# Nanobody variants against a Streptomyces polyketide cyclase

Target, a Streptomyces polyketide cyclase or one domain of it: MLGNHLAALNSGEADRIAADYAEDAIVVLPGKVVAGQEAIRDAFAENGAALPGARYATLSVTESSDLLLLEWQMDAHSVSVTDGIDTFLIYEGLIHRQTSRFTPVER

Starting nanobody (VHH): EVQLVESGGGLVQAGGSLRLSCAASGRLSGIFAIGWFRQAPGKERTFVARIILRGGITYYADSVKGRFTISRDNAKNTVYLQMNSLKPEDTAIYYCAALEVNFFSPTWRYWGQGTQVTVSS

Modelled complex:
């Protein structure tokens, strides 16, 4: 599941990324909530346009039952992330809840 | 929408000091950091410094470390850039910007109009 999710991120295809989410999925970020598969799709489409050429890589996956912790990194021309961390709640092969936190470093 | 208004630019002699202000307003809940960029004549805009709003962690470009200090007044939603030991090479238009983060992606989405800083020898 998460391996395919990161591959979809690197492809930039918003519909493919959104397909991993339940219709009523919720993603929580610092100060921000994105609710529903349509809103999640739109947010990924915006991200691809805003940060073309970004390359994402998995640092680790830790899981217990339906709870997964993903640690990740990203490199782009003007910014990088080395401390990405997301938590996922996954039921029946779909993401239902997600939290996300990372610290961008400007080049 | 987030609005950023810079102030405090001007003319200063080399070795002098200047303090820039960036007043932020609007929907700040989704903003991760506020920072400063600068653009010298004929050059690309480059990063100067930023402060993460939650926790106050700062980061500086190598060219300004030890001379510039970024800080924040939480009560006024204002970010400051204290510029000491100014050099002619610091001459530029200085822009305040706000960093919005979304799933896996950071974007400096909101920008001020810029304020001119001129350092004479």
């Amino acid at each position: 599941m998460l391996g395919n999710h990161l591959a979809a991120l690197n492809s930039g295809e918003a519909d493919r990324i959104a397909a991993d989410y339940a219709e009523d999925a919720i993603v929580v970020l610092p100060g921000k909530v994105v609710a529903g598969q349509e809103a999640i799709r739109d947010a990924f489409a915006e991200n691809g346009a805003a940060l073309p050429g970004a390359r994402y890589a998995t640092l680790s996956v830790t899981e217990s039952s339906d709870l997964l912790l993903l640690e990740w990194q990203m490199d782009a021309h003007s910014v990088s992330v080395t401390d990405g961390i997301d938590t996922f709640l996954i039921y029946e092969g779909l993401i239902h809840r997600q939290t996300s936190r990372f610290t961008p470093v400007e080049r | 929408e987030v609005q950023l208004v810079e102030s405090g630019g001007g003319l200063v002699q080399a070795g002098g000091s200047l303090r820039l202000s960036c007043a932020a307003s609007g929907r700040l809940s989704g903003i991760f950091a506020i920072g400063w960029f600068r653009q010298a004549p004929g050059k690309e805009r480059t990063f100067v410094a930023r402060i993460i709003l939650r926790g106050g962690i700062t980061y500086y470009a190598d060219s300004v470390k030890g001379r510039f200090t970024i800080s924040r007044d939480n009560a006024k939603n204002t970010v400051y850039l204290q510029m000491n030991s100014l050099k002619p090479e610091d001459t530029a238009i200085y822009y305040c910007a706000a960093l919005e983060v979304n799933f896996f992606s950071p974007t400096w989405r909101y920008w001020g109009q810029g304020t001119q800083v001129t350092v004479s020898s």

The site centred on a largely hydrophobic pocket between the target's helices (L9, I40, F44) and strands (V27, L29, Y56, W72, D86). The binder's CDR3 placed F103 and F104 there, with its P106 against target M74, V79, F102 and P104. The binder's F47, R50 and W108 met the target's C-terminal loop at P104 and E106. Numbering is sequential along each chain and follows no antibody scheme. All structures and outcomes were computed rather than measured, with differences in binding reflecting how a structure prediction model rated each variant's interface.

1. T107V ranked about level with the starting design, which remained the reference, the best design so far and the basis for the next step. At this CDR3 position, threonine and valine both rested against target A50. The two are nearly the same shape, so the hydroxyl seemed to matter little. A new hydrogen bond from binder S105 to target Y56 brought no evident benefit.

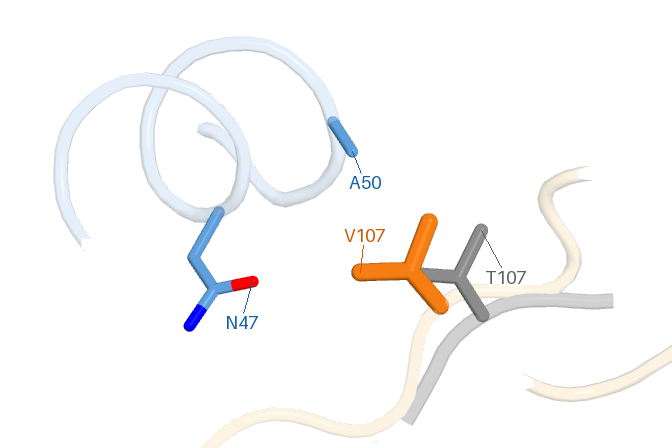
T107V beside target N47 and A50, with the old side chain in gray, the new one in orange and target residues in blue. These views use one predicted model apiece and draw its polar contacts as dashes; the text follows the consensus of the predictions, so the two can differ.

2. V101I+W108Y was predicted to bind more tightly and became the reference. In CDR3, V101 had touched only target F102, whereas the larger isoleucine also reached L29 and P30. Binder Y108 kept the tryptophan's hydrogen bond and packing with target E106. Elsewhere, binder F32, R50 and P106 gained contacts with target P30, E106 and V81, respectively. Fuller hydrophobic packing was a plausible cause, though neither change was tested alone.

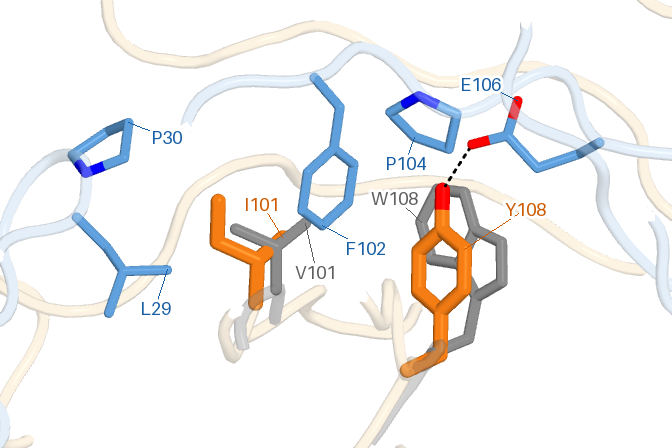
V101I+W108Y with target L29, P30, F102, P104 and E106.

3. With F103L, the modelled interaction got stronger, and the change was kept. This CDR3 phenylalanine had spread across target V27, L29, V34, I40, A43 and F44. Leucine retained V27, I40 and F44, along with the backbone hydrogen bond to target N47, while binder P106 lost target V81. A shrinking set of contacts does not itself explain a gain, but the smaller side chain may have fitted more easily between helix and sheet.

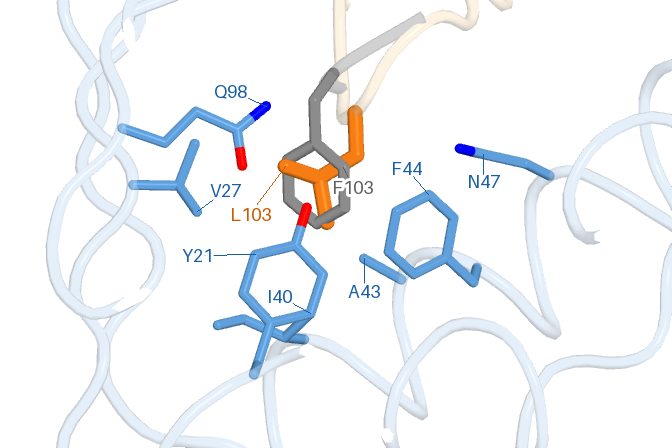
F103L among target V27, I40, A43, F44 and N47.

4. F32Y+N102S ranked higher and became the new reference. In CDR1, Y32 stayed against target P30 but gave up P104. In CDR3, N102 had hydrogen-bonded to target K32, and the shorter serine bonded to target N47 instead. The salt bridge from binder R109 to target E46 disappeared. A further link to the helix carrying N47 may have helped seat the loop, but the two changes could not be judged separately.

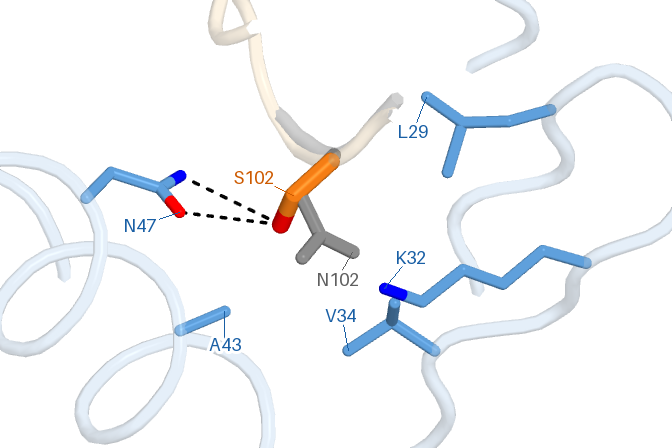
N102S with target L29, K32, V34, A43 and N47.

5. F104T+P106I was predicted to bind much more weakly and was dropped. In the reference, binder F104 lay among target H5, L9, F44, Y56, L70, W72 and D86, with its backbone hydrogen-bonded to Y56. Threonine touched only target F44 and N47 and lacked that bond. Isoleucine at binder position 106 gained target W72 but lost V79 and P104. The vacated pocket looked costly, although either CDR3 change could have contributed.

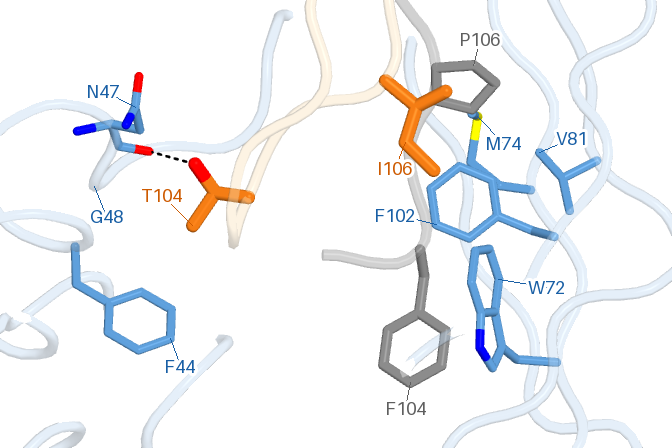
F104T+P106I near target F44, N47, W72, M74, V81 and F102, with the old binder laid onto the new pose.

6. F104V ranked far lower, leaving the reference in place. Valine preserved the backbone hydrogen bond and still met target Y56 and W72, but no longer reached H5, L9, F44, L70 or D86. A new salt bridge from binder E100 to target K32 did not compensate. Hydrophobicity alone was apparently insufficient without the reach and flat face of the ring.

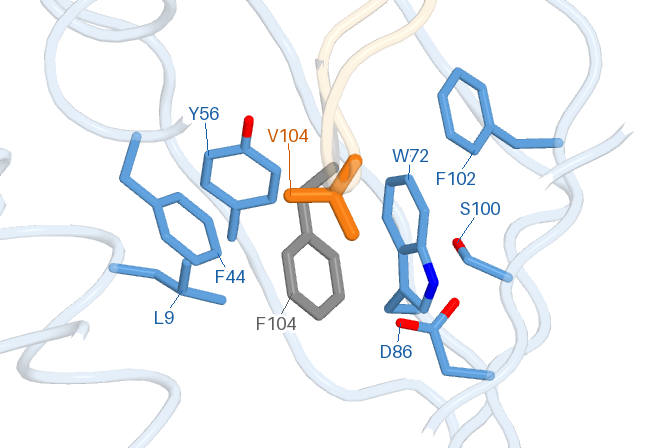
F104V amid target L9, F44, Y56, W72 and D86.

7. G30M left the modelled interaction essentially unchanged and was not carried forward. Neither glycine nor methionine made a persistent contact with the target from this CDR1 position, so the added side chain probably had nothing to engage.

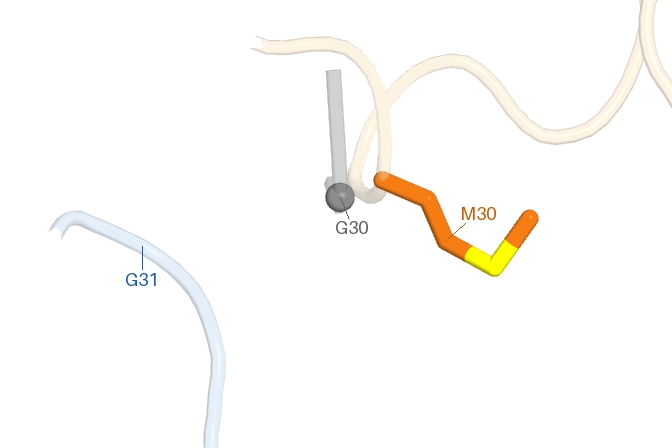
G30M near target G31.

8. With R50V, the modelled interaction became much weaker, so arginine stayed. From CDR2, R50 had hydrogen-bonded to the backbone of target P104 and lain against target E106, forming a salt bridge. A short, uncharged valine can supply neither polar interaction. Their loss was the likely cause, though the variant could not be placed reliably enough to read its contacts.

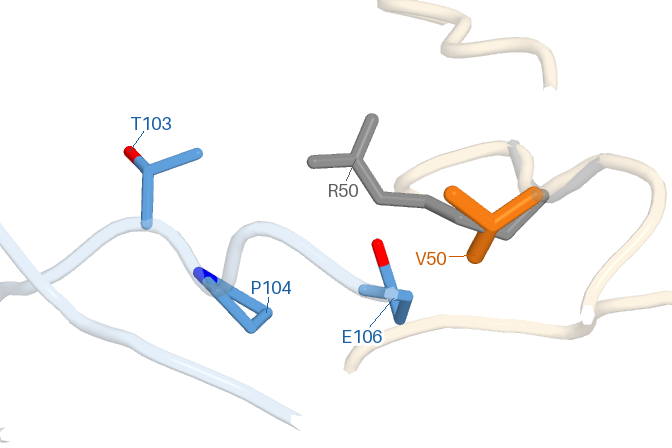
R50V beside target T103, P104 and E106, with the variant laid onto the earlier design's pose.

9. S102Y ranked lower and was set aside. Tyrosine leaned on target K32 and A43, giving up the serine's hydrogen bond to target N47, and neighbouring binder I101 lost its backbone hydrogen bond to target K32. Salt bridges appeared from binder E100 and R109 to target K32 and E46, respectively. The bulky ring seemed to cost more in local hydrogen bonding than these contacts returned.

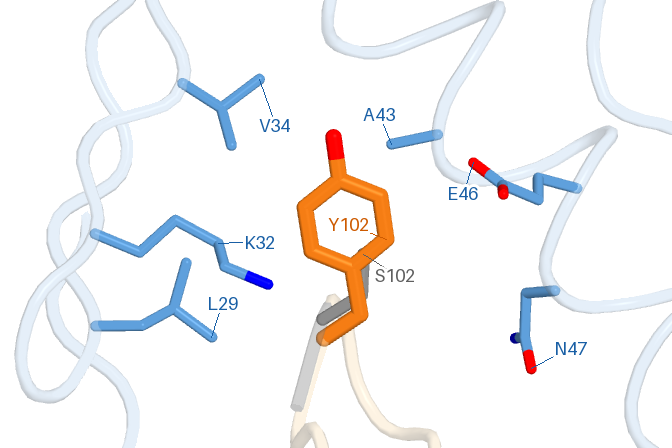
S102Y with target K32, A43, E46 and N47.

10. For R54S+F104T, predicted binding was much weaker, and neither change was kept. In CDR2, R54 had only grazed target P30 and G31, and serine found no lasting partner. Binder T104 hydrogen-bonded to target Y56 through both backbone and side chain, but its packing shrank to Y56 and W72. New polar links, including one between the backbones of binder G30 and target G31, did not rescue the pair. Step 6 pointed to the missing ring, without excluding a cost from R54S.

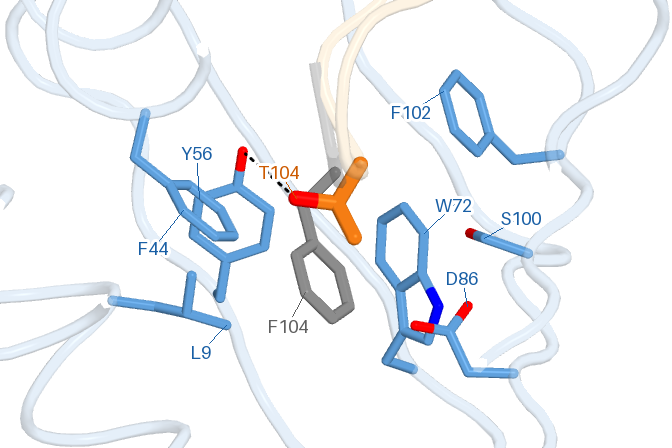
F104T among target L9, F44, Y56, W72 and D86.

11. F104H was predicted to bind more weakly, and the reference stood. Histidine kept target L9, Y56, W72 and D86, preserved the backbone bond to Y56 and added a hydrogen bond to D86. It lost target H5, F44 and L70. The penalty was milder than with valine, suggesting that a flat ring partly suited the pocket, but that a smaller, polar one could not match phenylalanine.

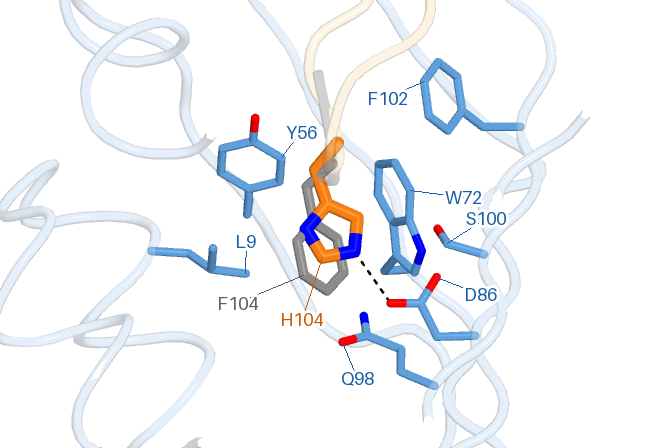
F104H with target L9, Y56, W72, D86 and Q98.

12. F104L+S105W ranked far below the reference and was discarded. Binder F104 had filled the pocket around target Y56 and W72, while S105 sat against target N47. The variant's position on the target was uncertain, so its contacts offered no explanation. Leucine may have underfilled the pocket, tryptophan may have crowded the neighbouring helix, or both.

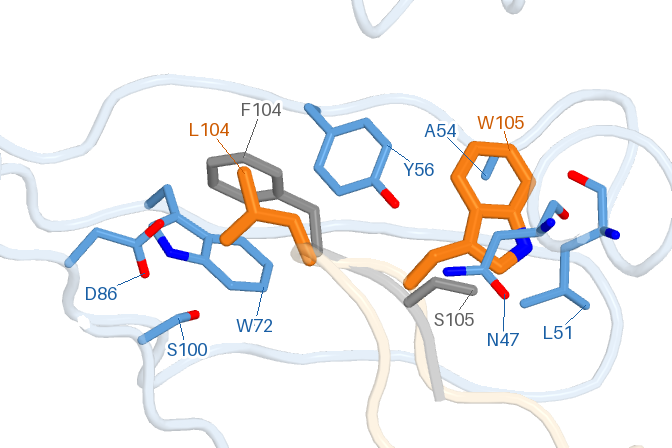
F104L+S105W with target N47, L51, Y56, W72 and D86.

13. P106D made the modelled interaction much weaker and was not adopted. The binder's proline had nestled against target M74, V79, V81, F102 and P104, an entirely nonpolar patch. No dependable binding geometry emerged for aspartate. Burying a charge there would probably be expensive, and removing proline could also have loosened CDR3.

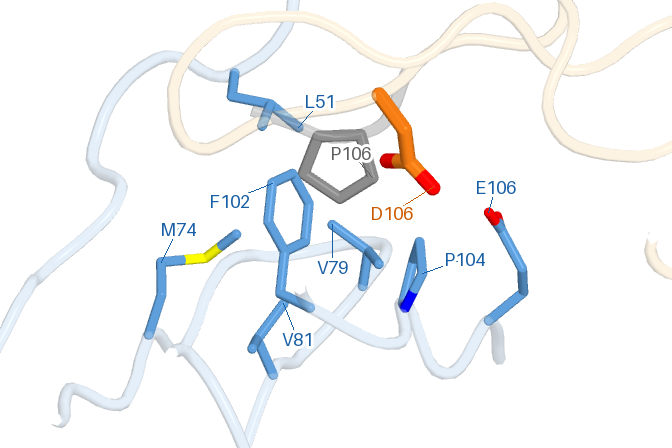
P106D beside target M74, V79, V81, F102 and P104.

14. I52N was predicted to bind more tightly and became the reference. This CDR2 isoleucine had merely brushed target T103, and asparagine made no consistent contact. The gains lay elsewhere: the binder's framework F47 formed a backbone-to-backbone hydrogen bond with target R107, while binder R54 met target G31 and binder Y59 met target T103. The effect therefore looked indirect, perhaps a small resettling of the surrounding surface.

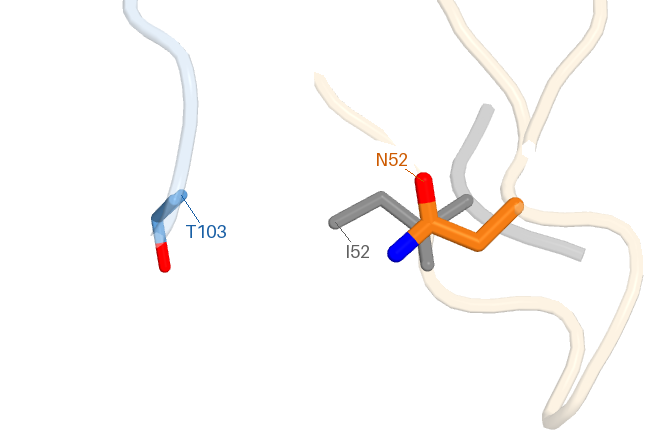
I52N near target T103.

15. F104T, this time alone, ranked far lower, and phenylalanine was retained. Threonine hydrogen-bonded to target Y56 and touched W72, but abandoned H5, L6, L9, F44, L70 and D86. Nearby, binder I101 lost its backbone bond to target K32, and binder L103 exchanged target I40 for V34 and A43. This change was thus sufficient for a large drop like those in steps 5 and 10, probably because an extra hydrogen bond could not replace the buried ring.

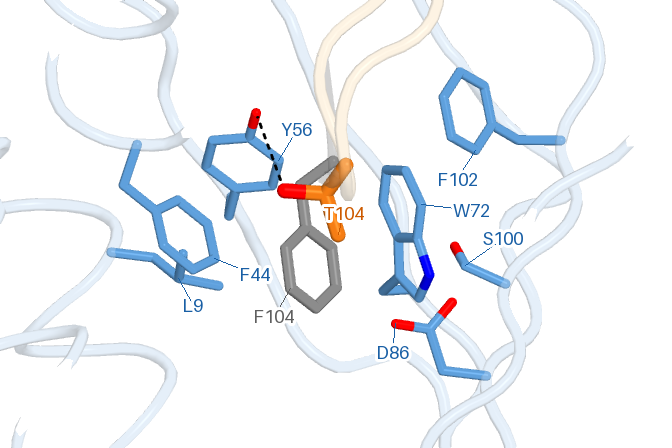
F104T surrounded by target L9, F44, Y56, W72 and D86.

16. With F104I+P106I, predicted binding weakened sharply, and the reference was unchanged. Binder I104 kept the backbone bond to target Y56 but lay against F44, N47 and L51, out of contact with L9, W72 and D86. Binder I106 traded target V79 for W72. In the framework, binder E44 lost its hydrogen bond to target H77, and binder F47 its packing against target R107. The two branched side chains seemed to seat the loop differently, though their shares were unresolved.

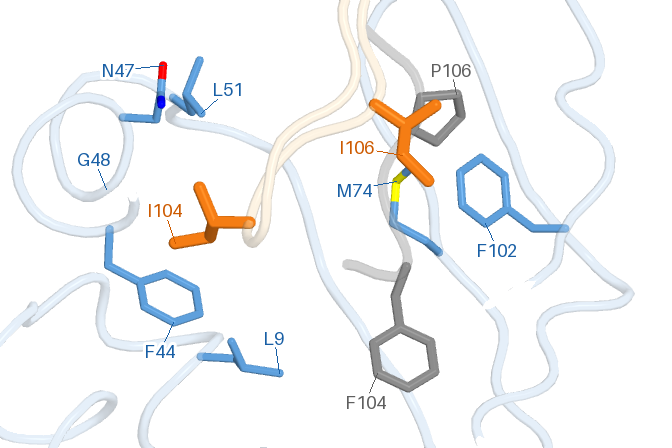
F104I+P106I near target L9, F44, N47, L51, M74 and F102, with the old binder laid onto the new pose.

17. S105G ranked lower, so serine stayed. It had rested against target N47, whereas glycine only skimmed N47, L51, Y56 and F102. Binder S102 also lost its hydrogen bond to target N47. Although neighbouring CDR3 residues picked up some hydrophobic contacts, the missing side chain and more flexible backbone may have loosened the loop's hold on that helix.

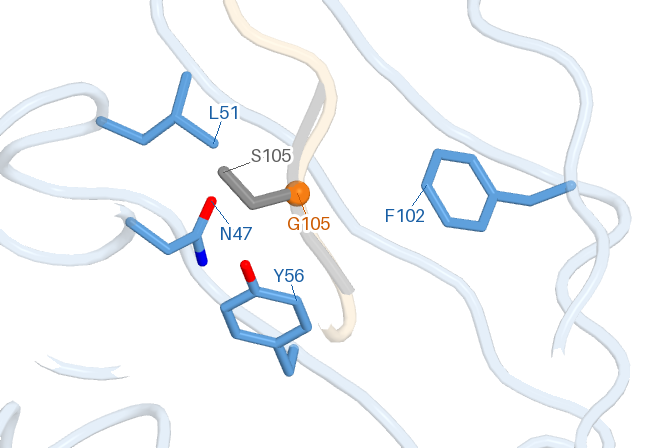
S105G with target N47, L51, Y56 and F102.

18. P106I by itself was predicted to bind more weakly and was not kept. Isoleucine held on to target F102 and P104 but lost M74 and V79. The framework links from binder E44 and F47 to target H77 and R107 also went, while binder Y32 and L99 gained target P104. Since both a charged and a nonpolar replacement fared worse, proline's compact, rigid shape probably mattered. The steeper fall in step 16 suggested that F104I had added a cost of its own.

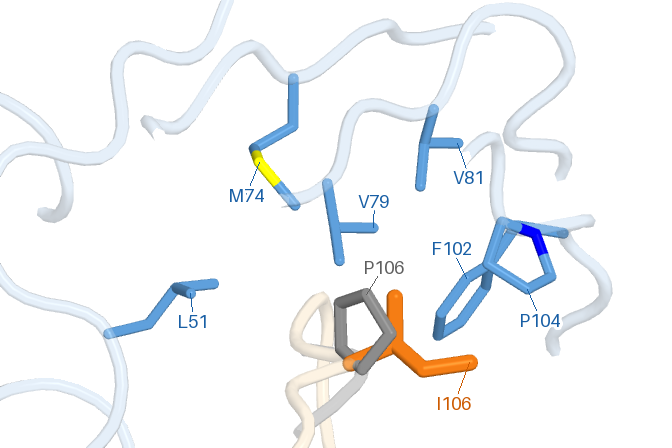
P106I beside target M74, V79, V81, F102 and P104.

19. L103Y+Y108K ranked far lower and was rejected. Binder L103 had fitted against target V27, I40 and F44, and binder Y108 had lain along target E106 and hydrogen-bonded to it. The variant's modelled arrangement was too uncertain to interpret. Tyrosine may have been too large and polar for the leucine's niche, and lysine, despite its complementary charge, may have been a poor substitute for a ring beside the glutamate.

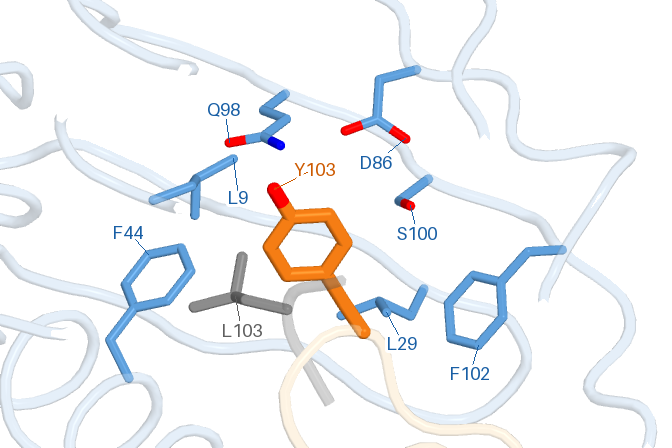
L103Y among target L9, L29, F44, D86 and Q98.

The best design was the reference from step 14, carrying F32Y+I52N+V101I+N102S+F103L+W108Y. It ranked far higher than the start, and its interface was predicted with confidence.

Final nanobody: EVQLVESGGGLVQAGGSLRLSCAASGRLSGIYAIGWFRQAPGKERTFVARINLRGGITYYADSVKGRFTISRDNAKNTVYLQMNSLKPEDTAIYYCAALEISLFSPTYRYWGQGTQVTVSS

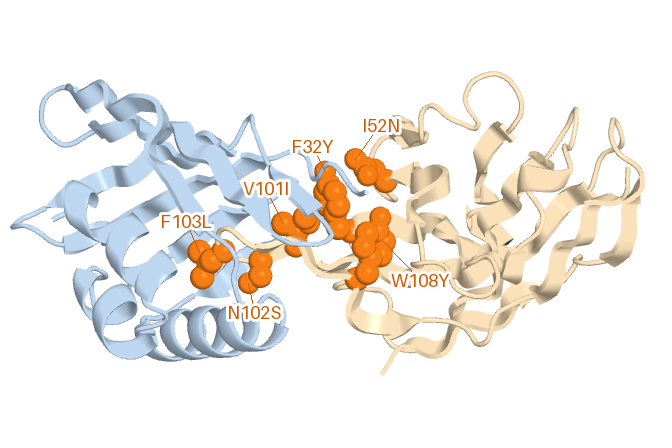
The whole final complex, with the target in pale blue, the binder in pale orange and side chains that differ from the start as orange spheres.

The predictions favored a binder whose CDR3 filled the target's hydrophobic pocket with closely matched shapes. Phenylalanine at binder position 104 was central, reaching from target L6 and L9 to Y56, W72 and D86. Leucine was preferred over phenylalanine at 103, against target V27, I40 and F44, and proline at 106 suited the nonpolar patch around target M74 and F102. Small, polar serines at binder 102 and 105 suited target N47.

Outside the pocket, the predictions favored arginine at binder position 50, engaging target P104 and E106, and asparagine over isoleucine at 52. Binder Y32, I101 and Y108, like S102, arrived in favorable pairs, so their individual contributions to those gains remained uncertain. The binder changes to avoid, as modelled, were smaller or polar residues at 104, aspartate or isoleucine at 106, a bulky ring at 102, glycine at 105 and loss of the long, positively charged side chain at 50.